# A Nanobody Against a DUF2442 Domain-Containing Protein

The site on this DUF2442 domain-containing protein posed a problem of mixed chemistry. Valines, alanines and prolines lay among aspartates, a histidine and exposed backbone groups, so a binder had to cover nonpolar surface without depriving polar atoms of hydrogen-bond partners.

Target sequence: MPLQHGAYVPNALLGRLVGFRLYSVEFVMDYVQLRFDGPTDDMPVLNCDVFPVVETPTSLIAPGQVGYADALRAFIPGHVVATVEETGRGLRIEFDEGAICLHPKVDEVLGPEIALLSGFRDGRCMCWRPGEESFEDLV

Starting nanobody sequence: EVQLVESGGGLVQPGRSLTLSCAASGFSITNYLTGWYRQAPGKQRELVAAISSTVISYADSVKGRFTISRDNAKNSIYLQMNSLRPEDTALYYCAALHISGSYDDYWGQGTQVTVSS

Here is the predicted structure of the unmutated complex.
């Protein structure tokens, strides 16, 4: 039975980032914006209302650690090779040599939203909130 | 000369299968995220499937029906399309996107797939 419009499908929108290039990382007060460009005319933006963790080949680099901004910068201008969205893992954007991972602890979520993905020309967007969908483990 | 040349498109009935091939020349595909994009009339181009040395990704609309593969020795990428539907009708492009982003991306000219009774 086909999913109805508006039904939640993990990774349906996030997975559209595959093939896009990380173009820009913008630190804005207490959140970060990731901007992409690539093989279509879409210009996706992922607002991370909680700072993501950076996975490198050798380590995990958390917000506030020395080298965090450099670690994010190192993904520019890499292409996204895969994405994962699932309860218990959150959002994961994979590059050739690392990943950007968004799975905050409950006490790190200080507002109503965890992330917002927008910027596709067809107008589709997705907002992630604690206690819902792929973040239902955050209560 | 760098080229990506697609083949295997055609007119088929719903429920049937096609295999698309893409031959790369003038460069090695090993350091690229390679794959297939499609564009139907009046629609924007969209990802169908992508493959690198470590990962394979599919658009949700084709999961379970399409299979991408890659033969590095033949410098070629393939798309097996089963259970074809009218909404799969599109111009299919082969693409190679350098994983580091430091080099040019390459695109083929496209091969038409039409699924119609």
């Amino acid at each position: 039975m086909p999913l109805q419009h508006g039904a939640y499908v993990p990774n349906a929108l996030l997975g559209r980032l595959v093939g896009f290039r990380l173009y820009s990382v913008e630190f804005v007060m207490d959140y970060v914006q990731l901007r992409f460009d690539g093989p279509t005319d879409d210009m996706p933006v992922l607002n991370c209302d909680v700072f993501p963790v950076v996975e490198t080949p050798t380590s995990l680099i958390a917000p506030g650690q020395v080298g965090y901004a450099d670690a994010l910068r190192a993904f520019i201008p890499g292409h996204v090779v895969a994405t994962v969205e699932e309860t218990g893992r959150g959002l994961r954007i994979e590059f050739d040599e690392g990943a950007i991972c968004l799975h905050p602890k409950v006490d790190e979520v200080l507002g109503p939203e965890i992330a917002l993905l927008s910027g596709f020309r067809d107008g589709r967007c997705m907002c992630w909130r604690p206690g819902e969908e792929s973040f239902e483990d955050l209560v | 000369e760098v080229q990506l040349v697609e083949s295997g498109g055609g007119l088929v009935q719903p429920g049937r299968s096609l295999t698309l091939s893409c031959a790369a020349s003038g460069f090695s595909i090993t350091n690229y995220l390679t794959g297939w994009y499609r564009q139907a009339p009046g629609k924007q181009r969209e990802l169908v499937a992508a493959i690198s040395s470590t990962v394979i990704s599919y658009a949700d609309s084709v999961k379970g029906r399409f299979t991408i593969s890659r033969d590095n020795a033949k410098n070629s990428i393939y798309l097996q399309m089963n259970s074809l539907r009218p909404e799969d009708t599109a111009l299919y492009y082969c693409a190679a996107l350098h994983i580091s982003g430091s080099y040019d991306d390459y695109w083929g000219q496209g091969t038409q797939v039409t699924v119609s009774s």

Residues are numbered sequentially along each chain, without an antibody numbering scheme. Of the nanobody's three complementarity-determining regions (CDRs), CDR2 initially met target Val18, Val81 and Ala82, while CDR3 met target Gly19, His79 and Asp96. The framework also took part, notably around target Pro39.

Each step compared a variant with the incumbent, the best design up to that point. All structures and outcomes were computed predictions, and real binding may differ.

## Step 1: Val55→Ile + Ile99→Phe + Gly101→Ile

In CDR2, Val55 rested on target Val81 and Ala82. In CDR3, Ile99 shared a backbone hydrogen bond with target His79 and lay against Asp96, while Gly101 grazed target Pro77 and His79. For these substitutions together, predicted binding was lower, and the starting design stayed. The variant could not be placed reliably on the target. Added bulk may have been responsible, but no single substitution could be blamed.

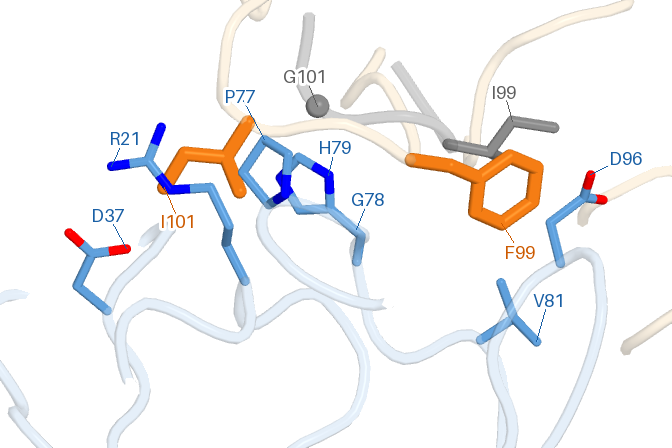
Ile99→Phe + Gly101→Ile laid onto the earlier pose, with old side chains gray, new ones orange and target residues, including Pro77, His79 and Asp96, blue. Here and below, any dashes link polar atoms that lie close in one sampled model; only those that persist from model to model count as bonds in the text.

## Step 2: Ser100→Thr

Ser100 in CDR3 lightly touched target Pro77 and Gly78. Set against the incumbent, the threonine variant was superior in predicted binding and replaced it. The contacts remained just as light and did not explain the gain. Threonine keeps the hydroxyl but branches at its β-carbon, which may have steadied the loop.

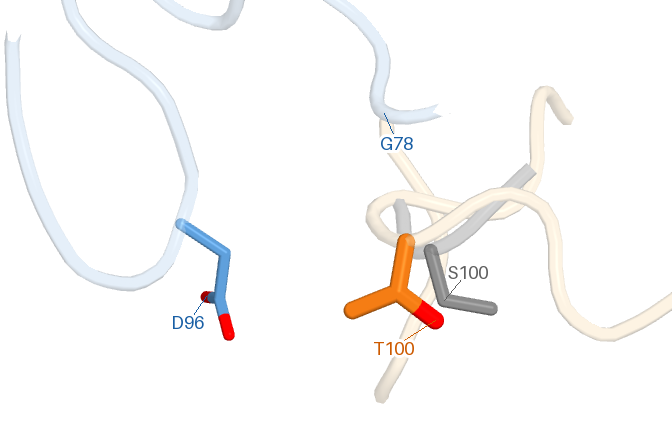
Ser100→Thr with target Gly78 and Asp96.

## Step 3: Thr100→Trp

The new Thr100 sat at the edge of target Pro77 and Gly78. With tryptophan, the direction of predicted binding was steeply downward, so threonine was retained. No dependable model of the complex emerged. A position that accommodated serine and threonine probably lacked room for an indole ring.

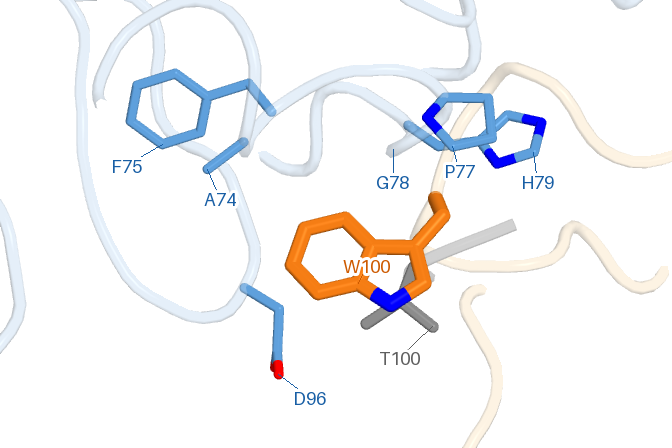
Thr100→Trp laid onto the earlier pose, with target residues including Pro77, Gly78 and His79.

## Step 4: Gly101→Met

Gly101 of the incumbent also brushed target Pro77 and Gly78. When it became methionine, predicted binding went far down, and the substitution was dropped. The variant's position on the target was uncertain. A side chain here may have crowded the target loop or restricted a CDR3 bend that glycine allowed.

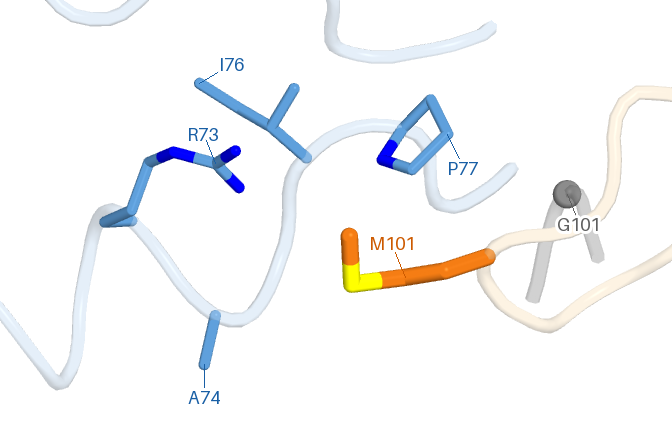
Gly101→Met with target Arg73, Ala74, Ile76 and Pro77.

## Step 5: Leu33→Met

Leu33 in CDR1 made glancing contact with target Val18, Gly19, Val80 and Val81. For methionine, modelled binding was much lower, and leucine stayed. New contacts could not be assigned with confidence. Both residues are nonpolar and similar in volume, so this valine-rich patch may have preferred leucine's branched shape to a flexible, unbranched chain.

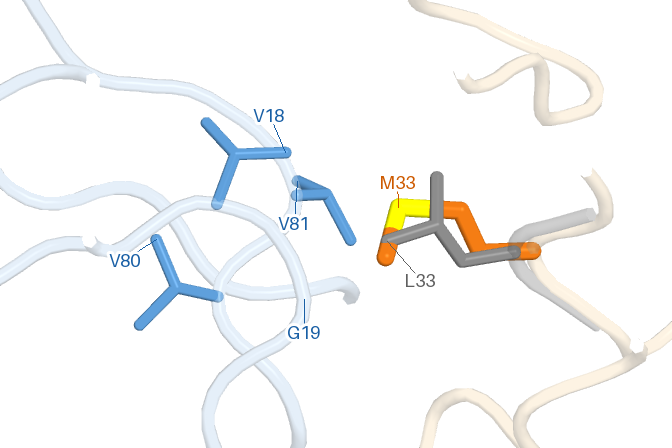
Leu33→Met with target Val18, Gly19, Val80 and Val81.

## Step 6: Asp105→Gln

Asp105 in CDR3 formed a hydrogen bond with target His79. Compared with the incumbent, the glutamine variant was far inferior in predicted binding and was set aside. It had no well-defined placement. Glutamine can also form hydrogen bonds, but it is longer and neutral, which suggested that aspartate's reach or charge mattered.

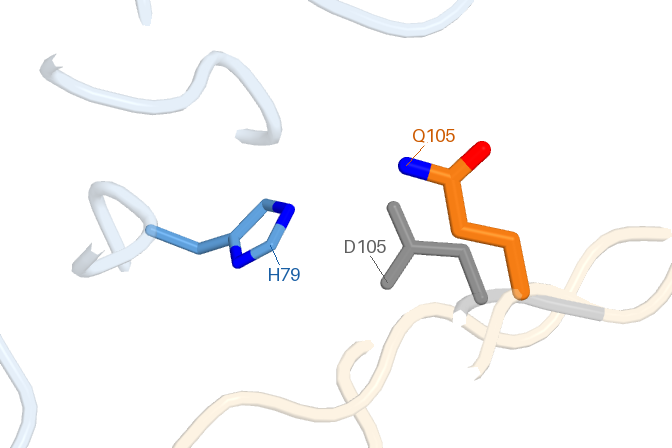
Asp105→Gln with target His79.

## Step 7: Ile99→Asn

Binder Ile99 paired its backbone with that of target His79 and pressed against Asp96. Asparagine sent predicted binding sharply downward, leaving the incumbent in place. The resulting complex was too uncertain to interpret. Because asparagine offers the same backbone groups, the likely cost lay in exchanging a nonpolar packing surface for a small polar amide.

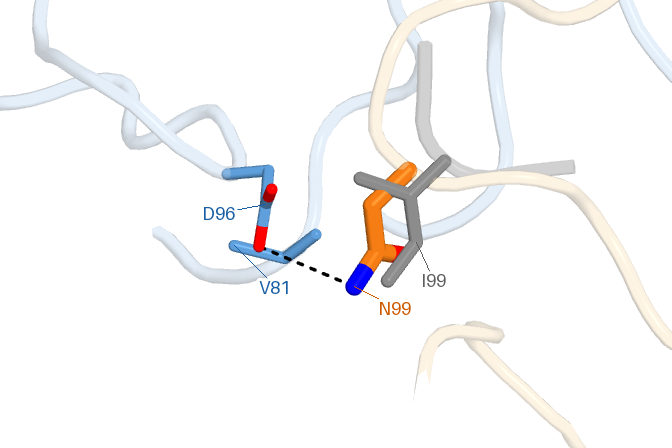
Ile99→Asn with target Val81 and Asp96.

## Step 8: Leu97→Met

Leu97 in CDR3 lay against target Gly19 and His79. With methionine, expected binding fell a long way, and leucine was kept. The prediction offered no trustworthy arrangement of the partners. Glycine leaves its backbone open to close approach, and leucine's forked tip may have covered that part of the target better than methionine could.

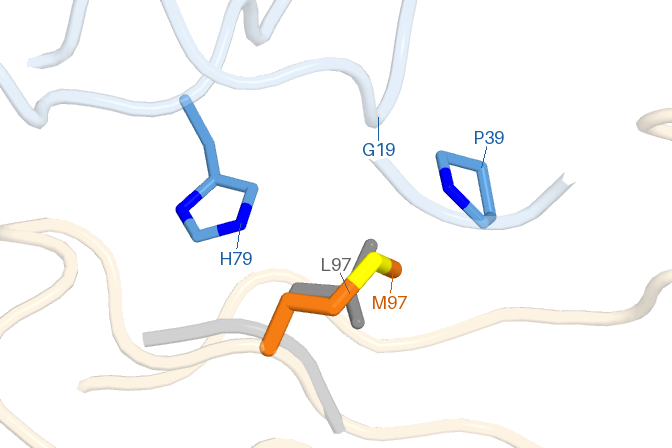
Leu97→Met with target Gly19, Pro39 and His79.

## Step 9: Gly101→Ser

Binder Gly101 still skimmed target Pro77 and Gly78. For serine, predicted binding was much lower, so glycine remained. The variant could not be positioned with any certainty. Since a small polar residue fared poorly, as methionine had, the loop probably needed glycine's backbone freedom or had no space for any side chain.

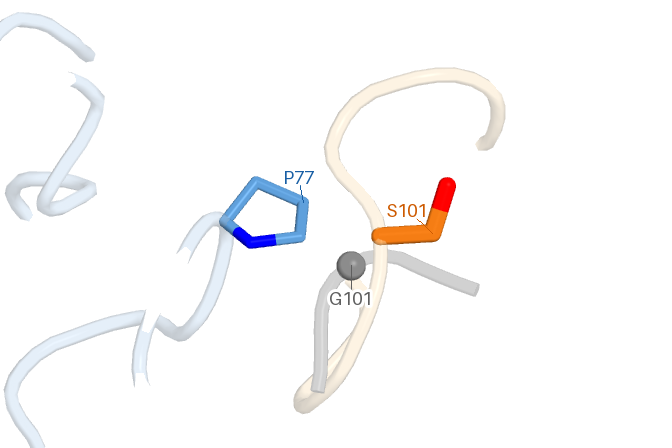
Gly101→Ser with target Pro77.

## Step 10: Ile99→Leu

Binder Ile99 held its backbone hydrogen bond to target His79 and its contact with Asp96. Judged against the incumbent, the leucine variant was superior in modelled binding and was carried forward. Both interactions persisted. Leucine is an isomer of isoleucine that branches one carbon farther out, so it may have fitted more comfortably while remaining nonpolar.

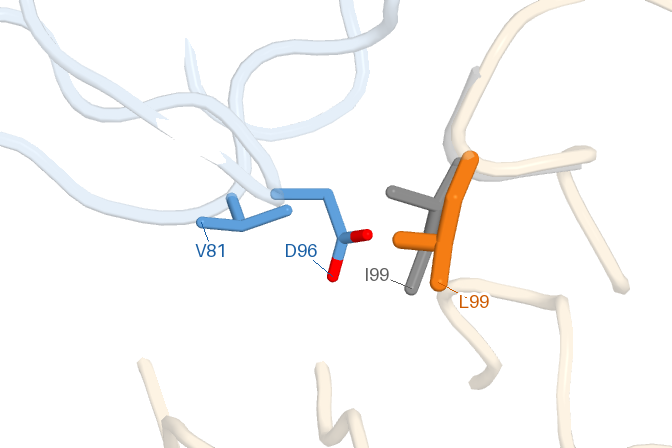
Ile99→Leu with target Val81 and Asp96.

## Step 11: Leu97→Ile

Binder Leu97 covered target Gly19 and His79. With isoleucine, the shift in predicted binding was strongly downward, and the incumbent stood. No reliable binding geometry was found. Taken with methionine, this suggested that the position required leucine's particular shape, with nonpolar character alone being insufficient.

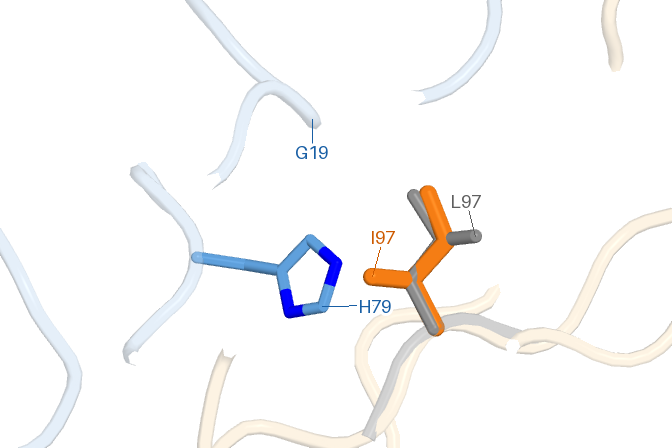
Leu97→Ile laid onto the earlier pose, with target Gly19 and His79.

## Step 12: Ser102→Arg

Ser102 in CDR3 had no consistent contact with the target. With arginine, predicted binding went up, and the variant became the incumbent. Arginine found no lasting partner either, so contacts did not account for the result. Long-range attraction to the acidic target was one possibility, and an effect on loop shape was another.

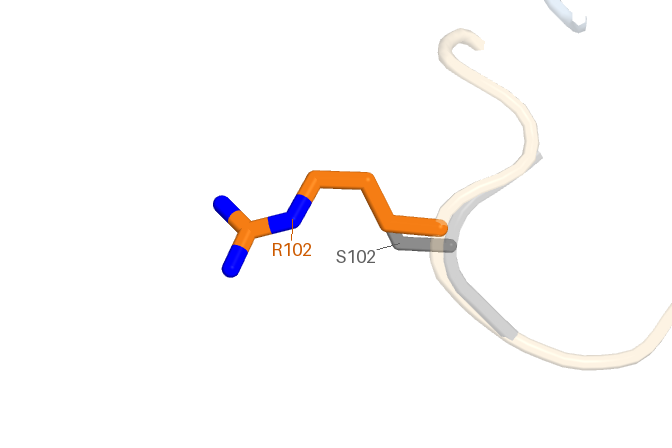
Ser102→Arg, with no target residue near enough to be drawn.

## Step 13: Leu99→Lys

Binder Leu99 bonded through its backbone to target His79 and leaned on Asp96. For lysine, computed binding was far lower, and leucine was retained. Yet lysine preserved both interactions and added a salt bridge to target Asp96. The ion pair may not have repaid the cost of stripping water from the charges and immobilizing a long side chain. Like asparagine, lysine pointed to a preference for nonpolar packing here, even beside an acid.

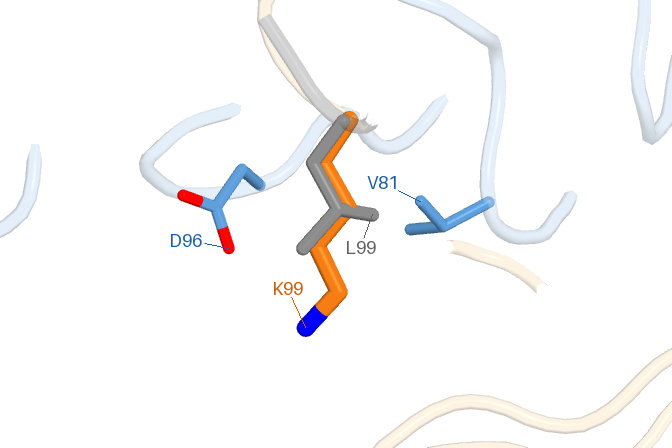
Leu99→Lys with target Val81 and Asp96.

## Step 14: Val55→Ala + Ile56→Arg + Tyr103→Gly

In CDR2, Val55 sat against target Val81 and Ala82, whereas neither its neighbour Ile56 nor Tyr103 in CDR3 touched the target consistently. Set beside the incumbent, the combined variant was superior in predicted binding, and all three substitutions were kept. Ala55 only grazed valine's former partners, and Arg56 and Gly103 formed no stable contacts. The gain therefore had no evident source at the interface. Altered charge or loop flexibility may have helped, but the contributions could not be separated.

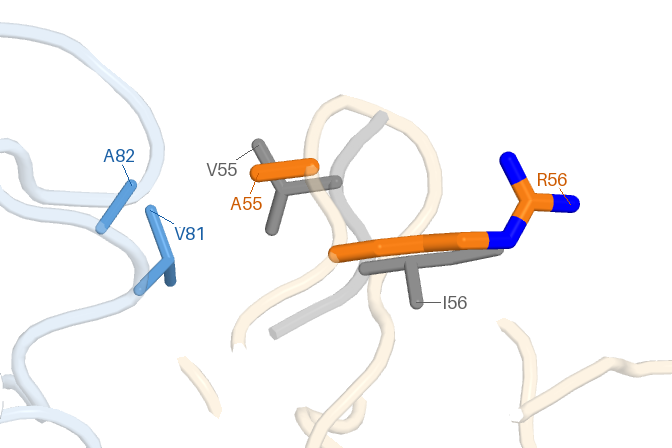
Val55→Ala + Ile56→Arg with target Val81 and Ala82.

## Step 15: Leu33→Val

Leu33 in CDR1 was now packed against target Val81. Valine moved predicted binding downward and was not adopted. It still reached target Val81, and binder Leu97 gained a contact with target Pro39, so the contacts alone did not explain the loss. The shorter side chain may have filled the space less well, consistent with the preference for leucine's shape suggested by methionine.

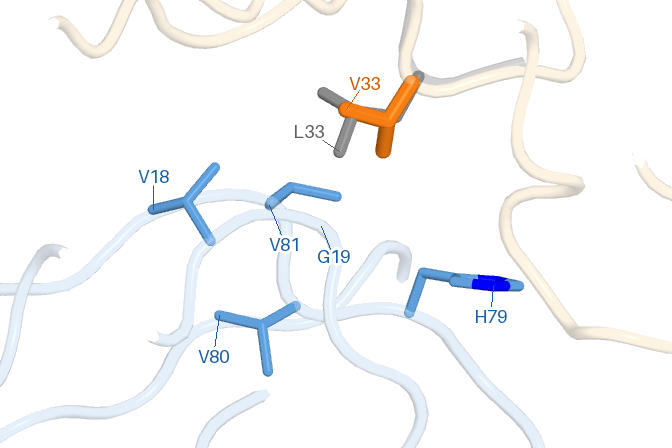
Leu33→Val with target Val18, Gly19, His79, Val80 and Val81.

## The resulting design

The best design came from step 14 and ranked far above the start in predicted binding. It carried Val55→Ala + Ile56→Arg + Ile99→Leu + Ser100→Thr + Ser102→Arg + Tyr103→Gly, and its interface was modelled with confidence.

Final nanobody sequence: EVQLVESGGGLVQPGRSLTLSCAASGFSITNYLTGWYRQAPGKQRELVAAISSTARSYADSVKGRFTISRDNAKNSIYLQMNSLRPEDTALYYCAALHLTGRGDDYWGQGTQVTVSS

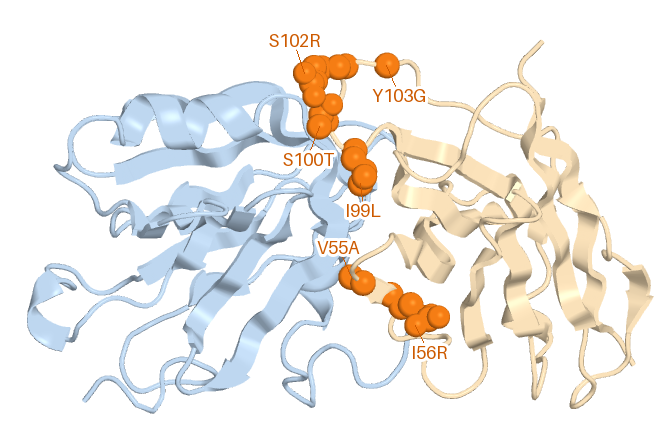
The final complex, with the target pale blue, the binder pale orange and side chains that differ from the start as orange spheres.

## What the predictions favored

The predictions favored a CDR3 organized around target His79. Binder Leu97 packed against that histidine and target Gly19, while Asp105 and the backbones of His98 and Leu99 in the binder hydrogen-bonded to the histidine. Leucine was the best residue tried at binder positions 97 and 99, and also at position 33, facing target Val81. The loop did best with threonine at 100, glycine at 101, arginine at 102 and aspartate at 105. Binder Ala55, Arg56 and Gly103 were supported only as a group.

Framework and CDR2 residues completed the interface. Binder Tyr37, Arg45 and Trp107 gathered around target Pro39, binder Leu47 and Ser57 met target Val18, and binder Gln44 and Asp60 touched target Arg121 and Ala12, respectively. These positions were never varied, so their preferences remained untested.

In the binder, the predictions argued against replacing Gly101, placing a bulky ring at 100, reshaping Leu33 or Leu97, and exchanging Asp105 for a longer neutral amide. They also disfavored a polar or charged side chain at 99, even one that formed a salt bridge.